# A nanobody against bacterial ribonuclease P protein

The surface this nanobody covers lies toward the C-terminus of the protein component of bacterial ribonuclease P, an enzyme that processes transfer RNA precursors. It is largely helical and adjoins a short loop, with exposed leucine and valine side chains set among polar and charged ones. All structures and binding changes described here come from computation, and none is measured.

Target sequence: MEQTLGKPERLNKRDFRYTKWAKAGRTPHFLLFKSKNEMSMKRFGVVVSRKVKGAVKRNRIKRLLREFFRLNKQLFGECVNYSVRVTRMPSSVTWDTVSREMQSLVVKAVKE

Starting nanobody: EVQLVESGGGLVQAGGSLRLSCVASGIISNSRLMAWYRQPPGNERDWVATILFGSIAYADSVKGRFTVSRDNAKNTLYLQMNSLEPEDTATYYCWDRRSNIWGQGTLVTVSS

Predicted starting complex, target first:
């Protein structure tokens, strides 16, 4: 079965606006935020800082981050909304660079 | 289902070293997020360190003194503890996030 990120698992603009976020971790290019949700599911959203330019790279990094979540759902807690903010564009926007930094971000976020 | 067995605990004088082992049943891989926790006598379980692929994070209290490593061929997670202090006295547990399974723990006692 191919893993996909369905509509209920993606956060929309309204969800971001009305959610109380807590910082969960930081890496050179990403910030991770989380909040409790009352659904029996994991939700994931990506925000790219307005300071980060380039429509192609912005779209590419969003896709890679959503792909990371889709392929690694077991790393994320149940009943939790996650938001990753891209604060700086990596020099190389590839699966390898994005996934390695996300692995570091996830490890830094574990406090249980 | 993964089962975890910790070993290597014991009595050691302050300034000493110990290496803990956590042997997993079945195959563990670098894609599994695993962690060490410890429970001091009469206290709650505290996070010590987390590993996922080549990414490792440590609690501030153990950074520079403790080192996590993983030997996938032996299905074993290690915690090398150096410069031990009496405050490191605790039962140490390994944890696998995917299965949410804990080992039985191994007691470390650091005497002054």
């Amino acid at each position: 079965m191919e893993q996909t990120l369905g509509k209920p698992e993606r956060l929309n603009k309204r969800d971001f606006r009305y959610t109380k976020w807590a910082k969960a971790g930081r890496t050179p290019h990403f910030l991770l935020f989380k909040s409790k949700n009352e659904m029996s599911m994991k939700r994931f959203g990506v925000v790219v800082s307005r300071k980060v330019k380039g429509a192609v790279k912005r779209n590419r990094i969003k896709r890679l981050l959503r792909e990371f979540f889709r392929l690694n759902k077991q790393l994320f807690g149940e009943c939790v909304n996650y938001s990753v903010r891209v604060t700086r564009m990596p020099s190389s926007v590839t699966w390898d660079t994005v996934s390695r930094e996300m692995q570091s971000l996830v490890v830094k976020a574990v406090k249980e | 289902e993964v089962q975890l067995v910790e070993s290597g605990g014991g009595l050691v004088q302050a300034g000493g070293s110990l290496r803990l082992s956590c042997v997993a049943s079945g195959i563990i891989s670098n894609s599994r997020l695993m962690a060490w926790y410890r429970q001091p006598p009469g206290n709650e379980r505290d996070w010590v360190a987390t590993i996922l692929f080549g990414s490792i994070a440590y609690a501030d209290s153990v950074k520079g003194r403790f080192t996590v490593s993983r030997d996938n061929a032996k299905n074993t997670l290690y915690l090398q503890m150096n410069s031990l202090e009496p405050e490191d006295t605790a039962t140490y547990y390994c944890w696998d996030r995917r299965s949410n399974i804990w080992g039985q723990g191994t007691l470390v006692t650091v005497s002054s």

Numbering runs sequentially along each chain and follows no antibody scheme. At the outset, the binder's Leu33 in CDR1 and Thr50, Leu52 and Ala57 in CDR2 cover a nonpolar patch formed by the target's Leu75, Val107 and Val110. Binder Arg97 in CDR3 hydrogen-bonds to the backbone of target Leu75, while framework Trp47 and Tyr37 lie against target Lys111 and Glu112, respectively.

Every change is made in the binder. Each variant is compared with its parent, the best design so far, and replaces it only if predicted to be better.

## p.Gly54Asp + p.Arg98Ser

After p.Gly54Asp + p.Arg98Ser, the binder likely binds tighter. In CDR3, Arg98 only grazes target Gln74, whereas the short serine settles against it. Position 54 in CDR2 has no stable partner as either glycine or aspartate. A closer fit at 98 is a plausible explanation, although the two effects cannot be separated. This variant becomes the parent.

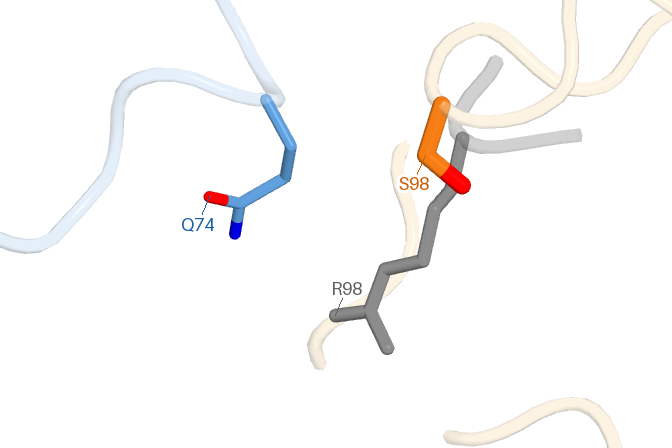
The p.Arg98Ser change beside target Gln74, with the old side chain in gray, the new in orange and target residues in blue. Each close-up shows one of several predicted models, with close polar atoms joined by dashes; the discussion ignores those that don't recur across predictions.

## p.Ser31Ala + p.Ile56Pro

Put simply, p.Ser31Ala + p.Ile56Pro is predicted to make the binder stick far less tightly. The variant cannot be placed reliably on the target. Both original residues are peripheral: Ser31 in CDR1 brushes target Gln74 and Leu75, and Ile56 in CDR2 brushes target Val107. Proline restricts the backbone and may distort CDR2, but the loss of the serine hydroxyl could also contribute.

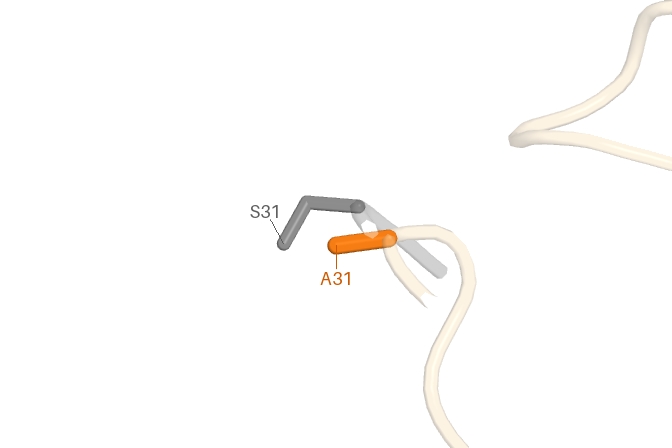
The p.Ser31Ala change, with no target residue near enough to be drawn.

## p.Phe53Gly

For p.Phe53Gly, the prediction is a large regression from the parent. The Phe53 ring in CDR2 rests against target Gln103, and without it no dependable binding arrangement emerges. Glycine both removes that contact and loosens the backbone, either of which might unsettle the loop.

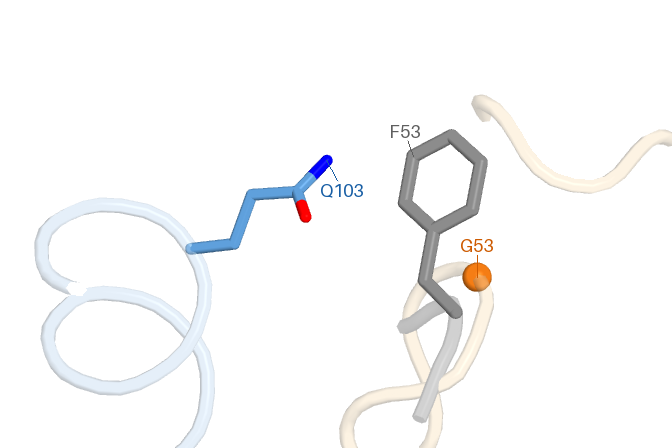
The p.Phe53Gly change beside target Gln103.

## p.Phe53Asp + p.Ser98Lys

The p.Phe53Asp + p.Ser98Lys variant's modelled grip is much looser than before. Its position on the target is uncertain. Charged groups replace neutral ones facing two target glutamines, Gln103 at position 53 and Gln74 at 98. Neither glutamine offers a countercharge, so shedding water may be costly at either site.

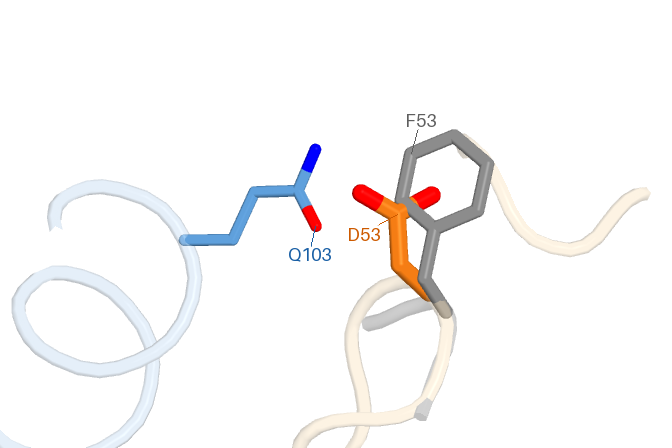
The p.Phe53Asp change near target Gln103, with the variant laid onto the parent's pose.

## p.Ser55Phe

According to the prediction, p.Ser55Phe makes the binder better at holding the target. Ser55 in CDR2 hydrogen-bonds to the backbone of target Ser104 and touches Val107. Phenylalanine gives up that bond but spreads across the target's Arg100, Gln103, Ser104 and Val107, and the broader coverage of the helix apparently outweighs the loss.

Other binder residues gain too: Asp54 forms a salt bridge with target Arg100, Leu33 reaches target Val106, and Arg97 meets target Phe76. Phe55 is carried forward.

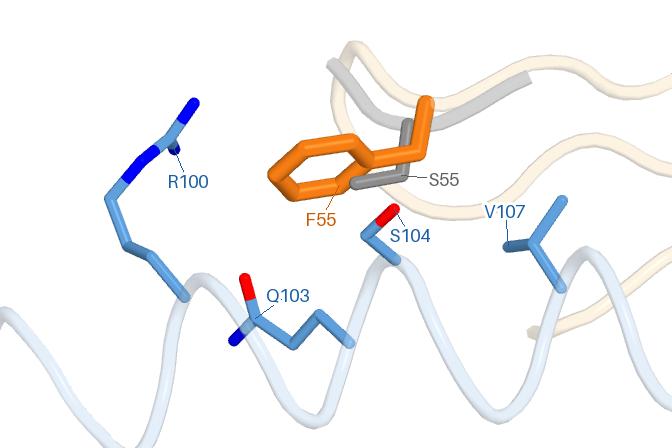
The p.Ser55Phe change with target Arg100, Gln103, Ser104 and Val107.

## p.Phe55Asp + p.Ser98Arg

After p.Phe55Asp + p.Ser98Arg, the binder likely binds far more loosely. No clear docking arrangement remains. Aspartate cannot reproduce the ring's coverage of the target helix, even with target Arg100 nearby as a possible partner. Arginine at 98, facing target Gln74, is compatible with docking in the starting design, so suspicion falls mainly on Asp55.

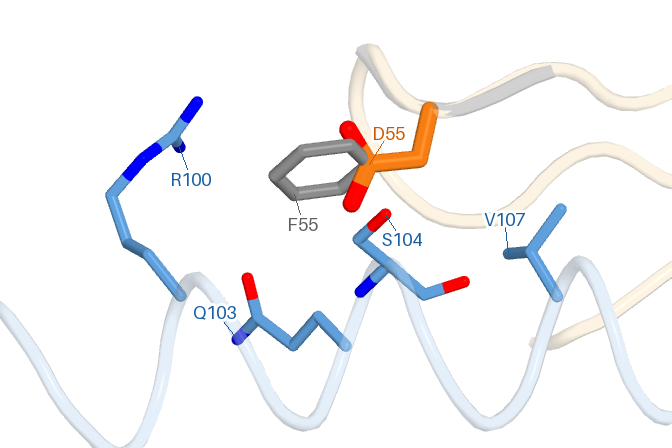
The p.Phe55Asp change, laid onto the parent's pose, with target Arg100, Gln103, Ser104 and Val107.

## p.Ser31Tyr

Put simply, p.Ser31Tyr is expected to make this binder stick much less tightly. A small residue skimming target Gln74 and Leu75 becomes a large aromatic one, and the complex can no longer be modelled with confidence. The ring may be hard to accommodate in this parent, but the contacts do not establish a cause.

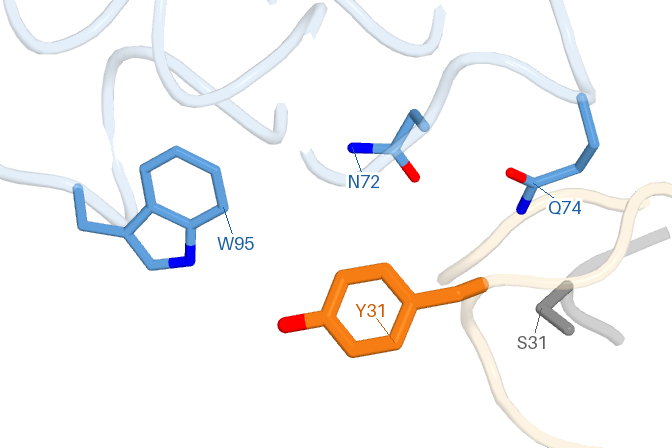
The p.Ser31Tyr change with the target's Asn72, Gln74 and Trp95.

## p.Phe55Thr + p.Ser98Gln

The computed result for p.Phe55Thr + p.Ser98Gln is a step back from the parent. Thr55 still touches target Ser104 and Val107 but falls short of Arg100 and Gln103, and the salt bridge from binder Asp54 to target Arg100 disappears. Gln98 keeps the contact with target Gln74. The visible losses cluster around 55, suggesting that the ring's reach matters, though Gln98 may share responsibility.

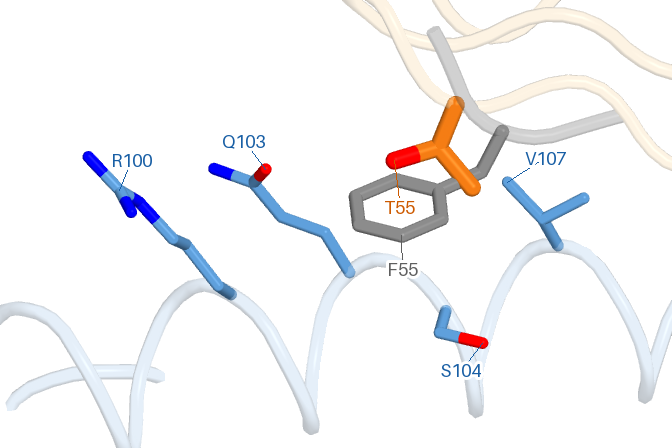
The p.Phe55Thr change with target Arg100, Gln103, Ser104 and Val107.

## p.Ser98Leu

The p.Ser98Leu variant's predicted grip is looser than before. Leucine meets target Gln74 as serine does, yet binder Leu33 loses target Val106 and binder Arg97 loses target Phe76. Extra bulk at this polar edge may shift the nanobody enough to disturb contacts elsewhere.

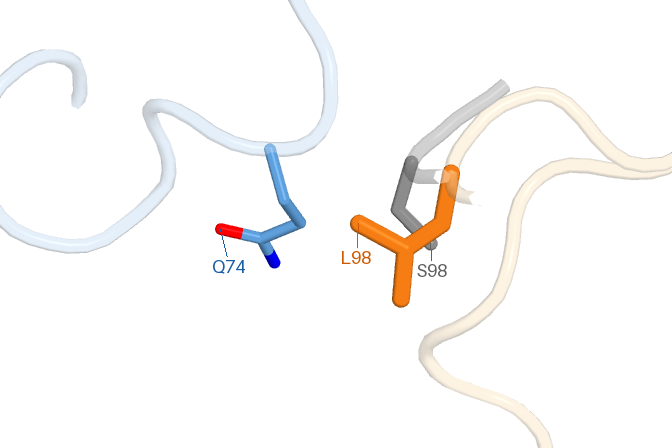
The p.Ser98Leu change beside target Gln74.

## p.Arg97Lys

According to the prediction, p.Arg97Lys makes the binder worse at holding the target. Lysine retains the positive charge and still lies against target Leu75 and Phe76, but the hydrogen bond to the Leu75 backbone is gone. Arginine's longer reach and flat array of donors probably suit this site in a way that charge alone does not.

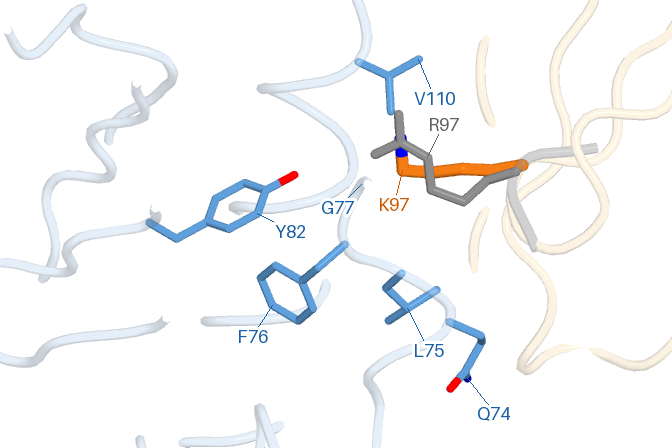
The p.Arg97Lys change amid target Gln74, Leu75, Phe76, Gly77, Tyr82 and Val110.

## p.Thr50Tyr + p.Trp95Phe

After p.Thr50Tyr + p.Trp95Phe, the binder likely binds much more weakly. The prediction finds no convincing placement. Thr50 fits against target Val107 and Val110, where a tyrosine may be too large. The binder's Trp95 in CDR3 has only a glancing contact with target Val110, but shrinking it could alter the support for the loops.

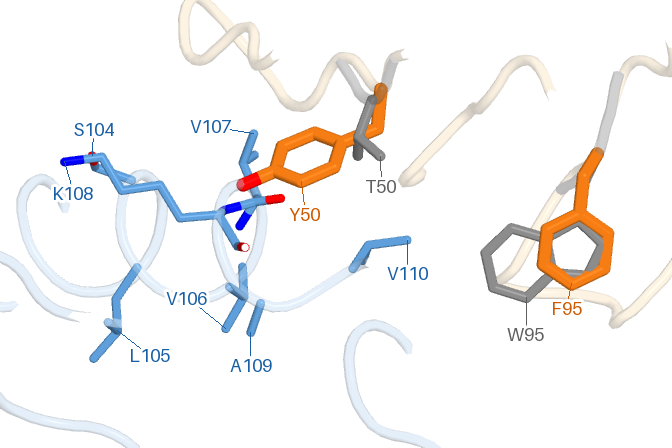
The p.Thr50Tyr + p.Trp95Phe changes, laid onto the parent's pose, beside target residues Ser104 through Val110.

## p.Ser31Asp + p.Ser98Asn

Put simply, p.Ser31Asp + p.Ser98Asn is predicted to make the binder stick far less well. Both serines lie by target Gln74, and their replacement leaves the docking unresolved. Added charge at 31 or added size at 98 could be responsible, and the pair does not distinguish them.

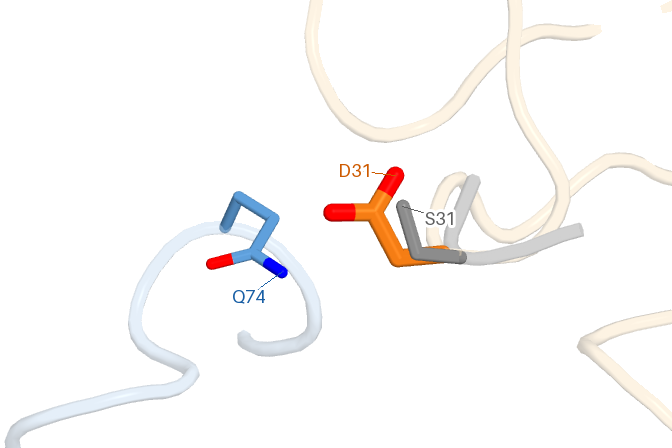
The p.Ser31Asp change near target Gln74, with the variant laid onto the parent's pose.

## p.Leu52Tyr + p.Phe55Asp

For p.Leu52Tyr + p.Phe55Asp, the computation gives a steep decline from the parent. Again there is no trustworthy arrangement. Leu52 nestles among target Leu75, Gln103 and Val107, a space that tyrosine might overfill. However, Asp55 again removes the ring covering the target helix, so the tyrosine cannot be judged separately.

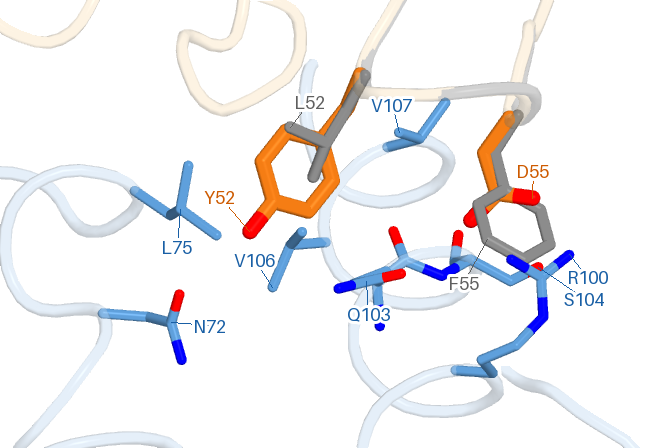
The p.Leu52Tyr + p.Phe55Asp changes, laid onto the parent's pose, with target residues including Leu75, Arg100, Gln103 and Val107.

## p.Ser98Asp

The p.Ser98Asp variant's expected grip is far looser than before. This change alone leaves the binder without a well-defined position. Serine sits comfortably against target Gln74, whereas aspartate would hold an uncompensated negative charge near that residue and the neighboring backbone. Polarity alone is apparently insufficient here.

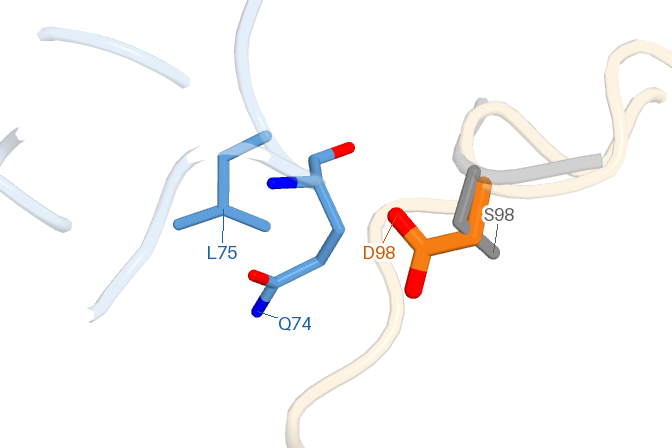
The p.Ser98Asp change, laid onto the parent's pose, near target Gln74 and Leu75.

## p.Phe53Asn + p.Ala57Glu

According to the prediction, p.Phe53Asn + p.Ala57Glu makes the binder better at holding the target. Asn53 exchanges the ring's contact with target Gln103 for a hydrogen bond. Glu57 preserves alanine's contact with target Val107 and extends to Lys108, forming a salt bridge.

Either gain may account for the result. Position 53 need not be aromatic, and a neutral amide may supply a partner for the glutamine that glycine lacks, without aspartate's charge. Both changes enter the parent.

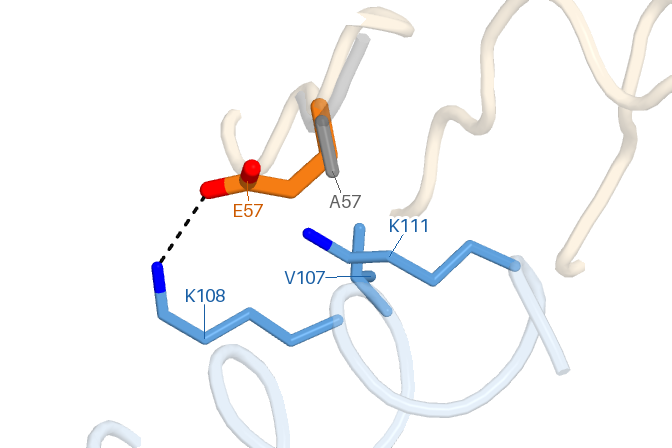
The p.Ala57Glu change with target Val107, Lys108 and Lys111.

## p.Ser31Tyr + p.Ile56Thr

After p.Ser31Tyr + p.Ile56Thr, the binder likely binds about as before. Where serine makes only a light contact, Tyr31 forms a backbone hydrogen bond with target Gln74. Thr56, like isoleucine, just brushes target Val107. Tyrosine is thus tolerated in this altered setting, but the pair brings no clear predicted gain and the parent stays.

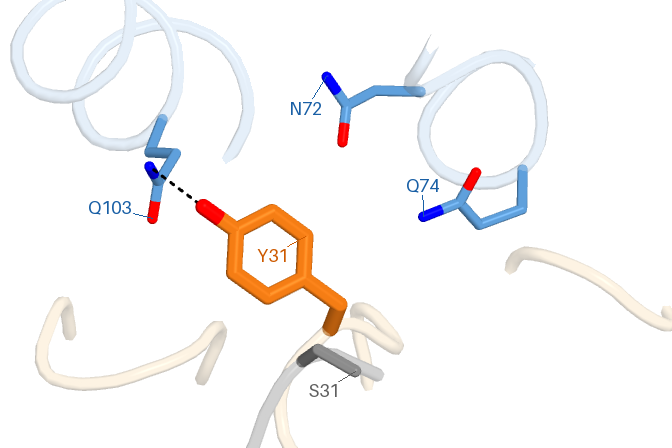
The p.Ser31Tyr change with target Asn72, Gln74 and Gln103.

## p.Arg97Tyr + p.Ser98Val

Put simply, p.Arg97Tyr + p.Ser98Val is modelled as sticking far less tightly. Tyr97 still touches target Leu75 and hydrogen-bonds to the backbone of Gly77, but loses the Leu75 backbone bond and the Phe76 contact. Val98 stays against target Gln74, while binder Leu33 loses target Val106. The losses echo those seen with Lys97 and Leu98, so both changes may contribute.

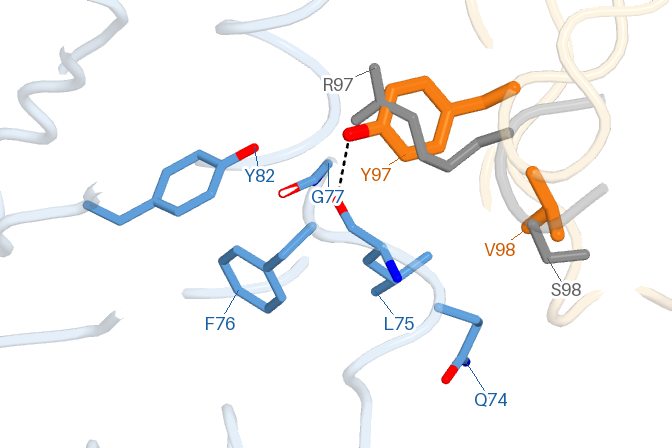
The p.Arg97Tyr + p.Ser98Val changes with target Gln74, Leu75, Phe76, Gly77 and Tyr82.

## p.Ile28Ser + p.Ser31Tyr

The computed result for p.Ile28Ser + p.Ser31Tyr is an improvement on the parent. Tyr31 now hydrogen-bonds to target Asn72 and lies against Asn72, Leu75 and Gln103, engaging far more than serine does. Position 28 in CDR1 has no lasting target contact before or after.

Since the same parent gains nothing from Tyr31 paired with Thr56, the accompanying change seems to matter. Ser28 may let CDR1 present the ring differently, although this is an inference. Both changes are retained.

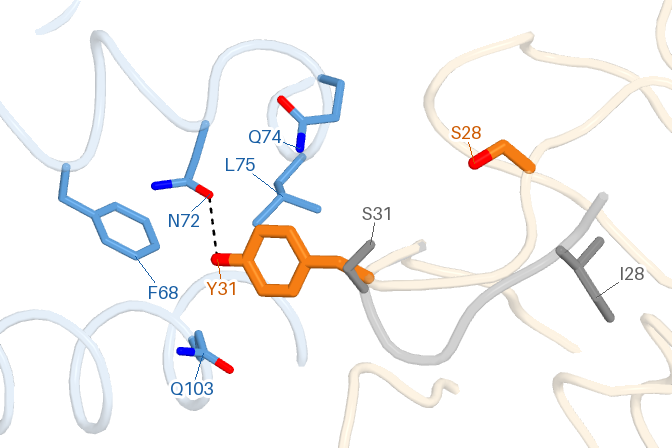
The p.Ile28Ser + p.Ser31Tyr changes with target Phe68, Asn72, Gln74, Leu75 and Gln103.

## p.Tyr31Asp + p.Ile56Leu

The p.Tyr31Asp + p.Ile56Leu variant's predicted grip is looser than before. Asp31 loses the hydrogen bond to target Asn72 and the ring's broad contacts, merely skimming target Gln74 and Leu75. Leu56 remains marginal at target Val107, making the lost tyrosine the likelier cause. The parent is kept.

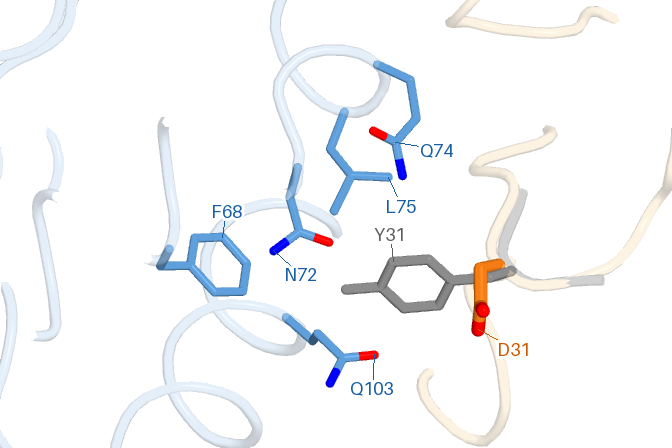
The p.Tyr31Asp change with target Phe68, Asn72, Gln74, Leu75 and Gln103.

## The resulting design

The best design carries p.Ile28Ser + p.Ser31Tyr + p.Phe53Asn + p.Gly54Asp + p.Ser55Phe + p.Ala57Glu + p.Arg98Ser. It is predicted to bind far better than the starting nanobody, with a confidently modelled interface.

Final nanobody: EVQLVESGGGLVQAGGSLRLSCVASGISSNYRLMAWYRQPPGNERDWVATILNDFIEYADSVKGRFTVSRDNAKNTLYLQMNSLEPEDTATYYCWDRSSNIWGQGTLVTVSS

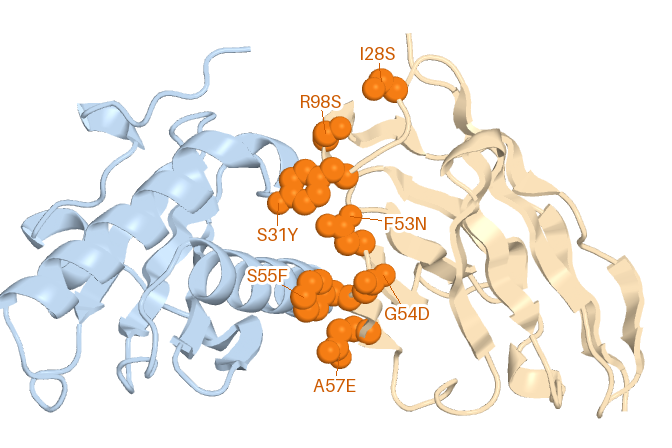
The whole final complex, with the target in pale blue, the binder in pale orange and side chains that differ from the start as orange spheres.

## What this target wants from a binder

The predictions favor compact side chains over the target's Leu75, Val106, Val107 and Val110, supplied by binder Leu33, Thr50 and Leu52, with framework Trp47 against target Lys111. Aromatic rings extend this core. Phe55 covers target Arg100, Gln103 and Ser104, while Tyr31 reaches target Asn72, an advantage seen only alongside Ser28.

Polar residues are favored where they have specific partners: Arg97 with the target's Leu75 backbone and, introduced together, Asn53 with target Gln103 and Glu57 with target Lys108. Small, neutral Ser98 suits target Gln74. The salt bridge from binder Asp54 to target Arg100 is not among the final contacts, so its importance is uncertain.

The predictions argue against glycine at 53, lysine at 97, and leucine or aspartate at 98, each tested alone. With less certainty, because the changes come in pairs, they also discourage aspartate at 31, 53 or 55, threonine at 55, proline at 56, and tyrosine at 50, 52 or 97.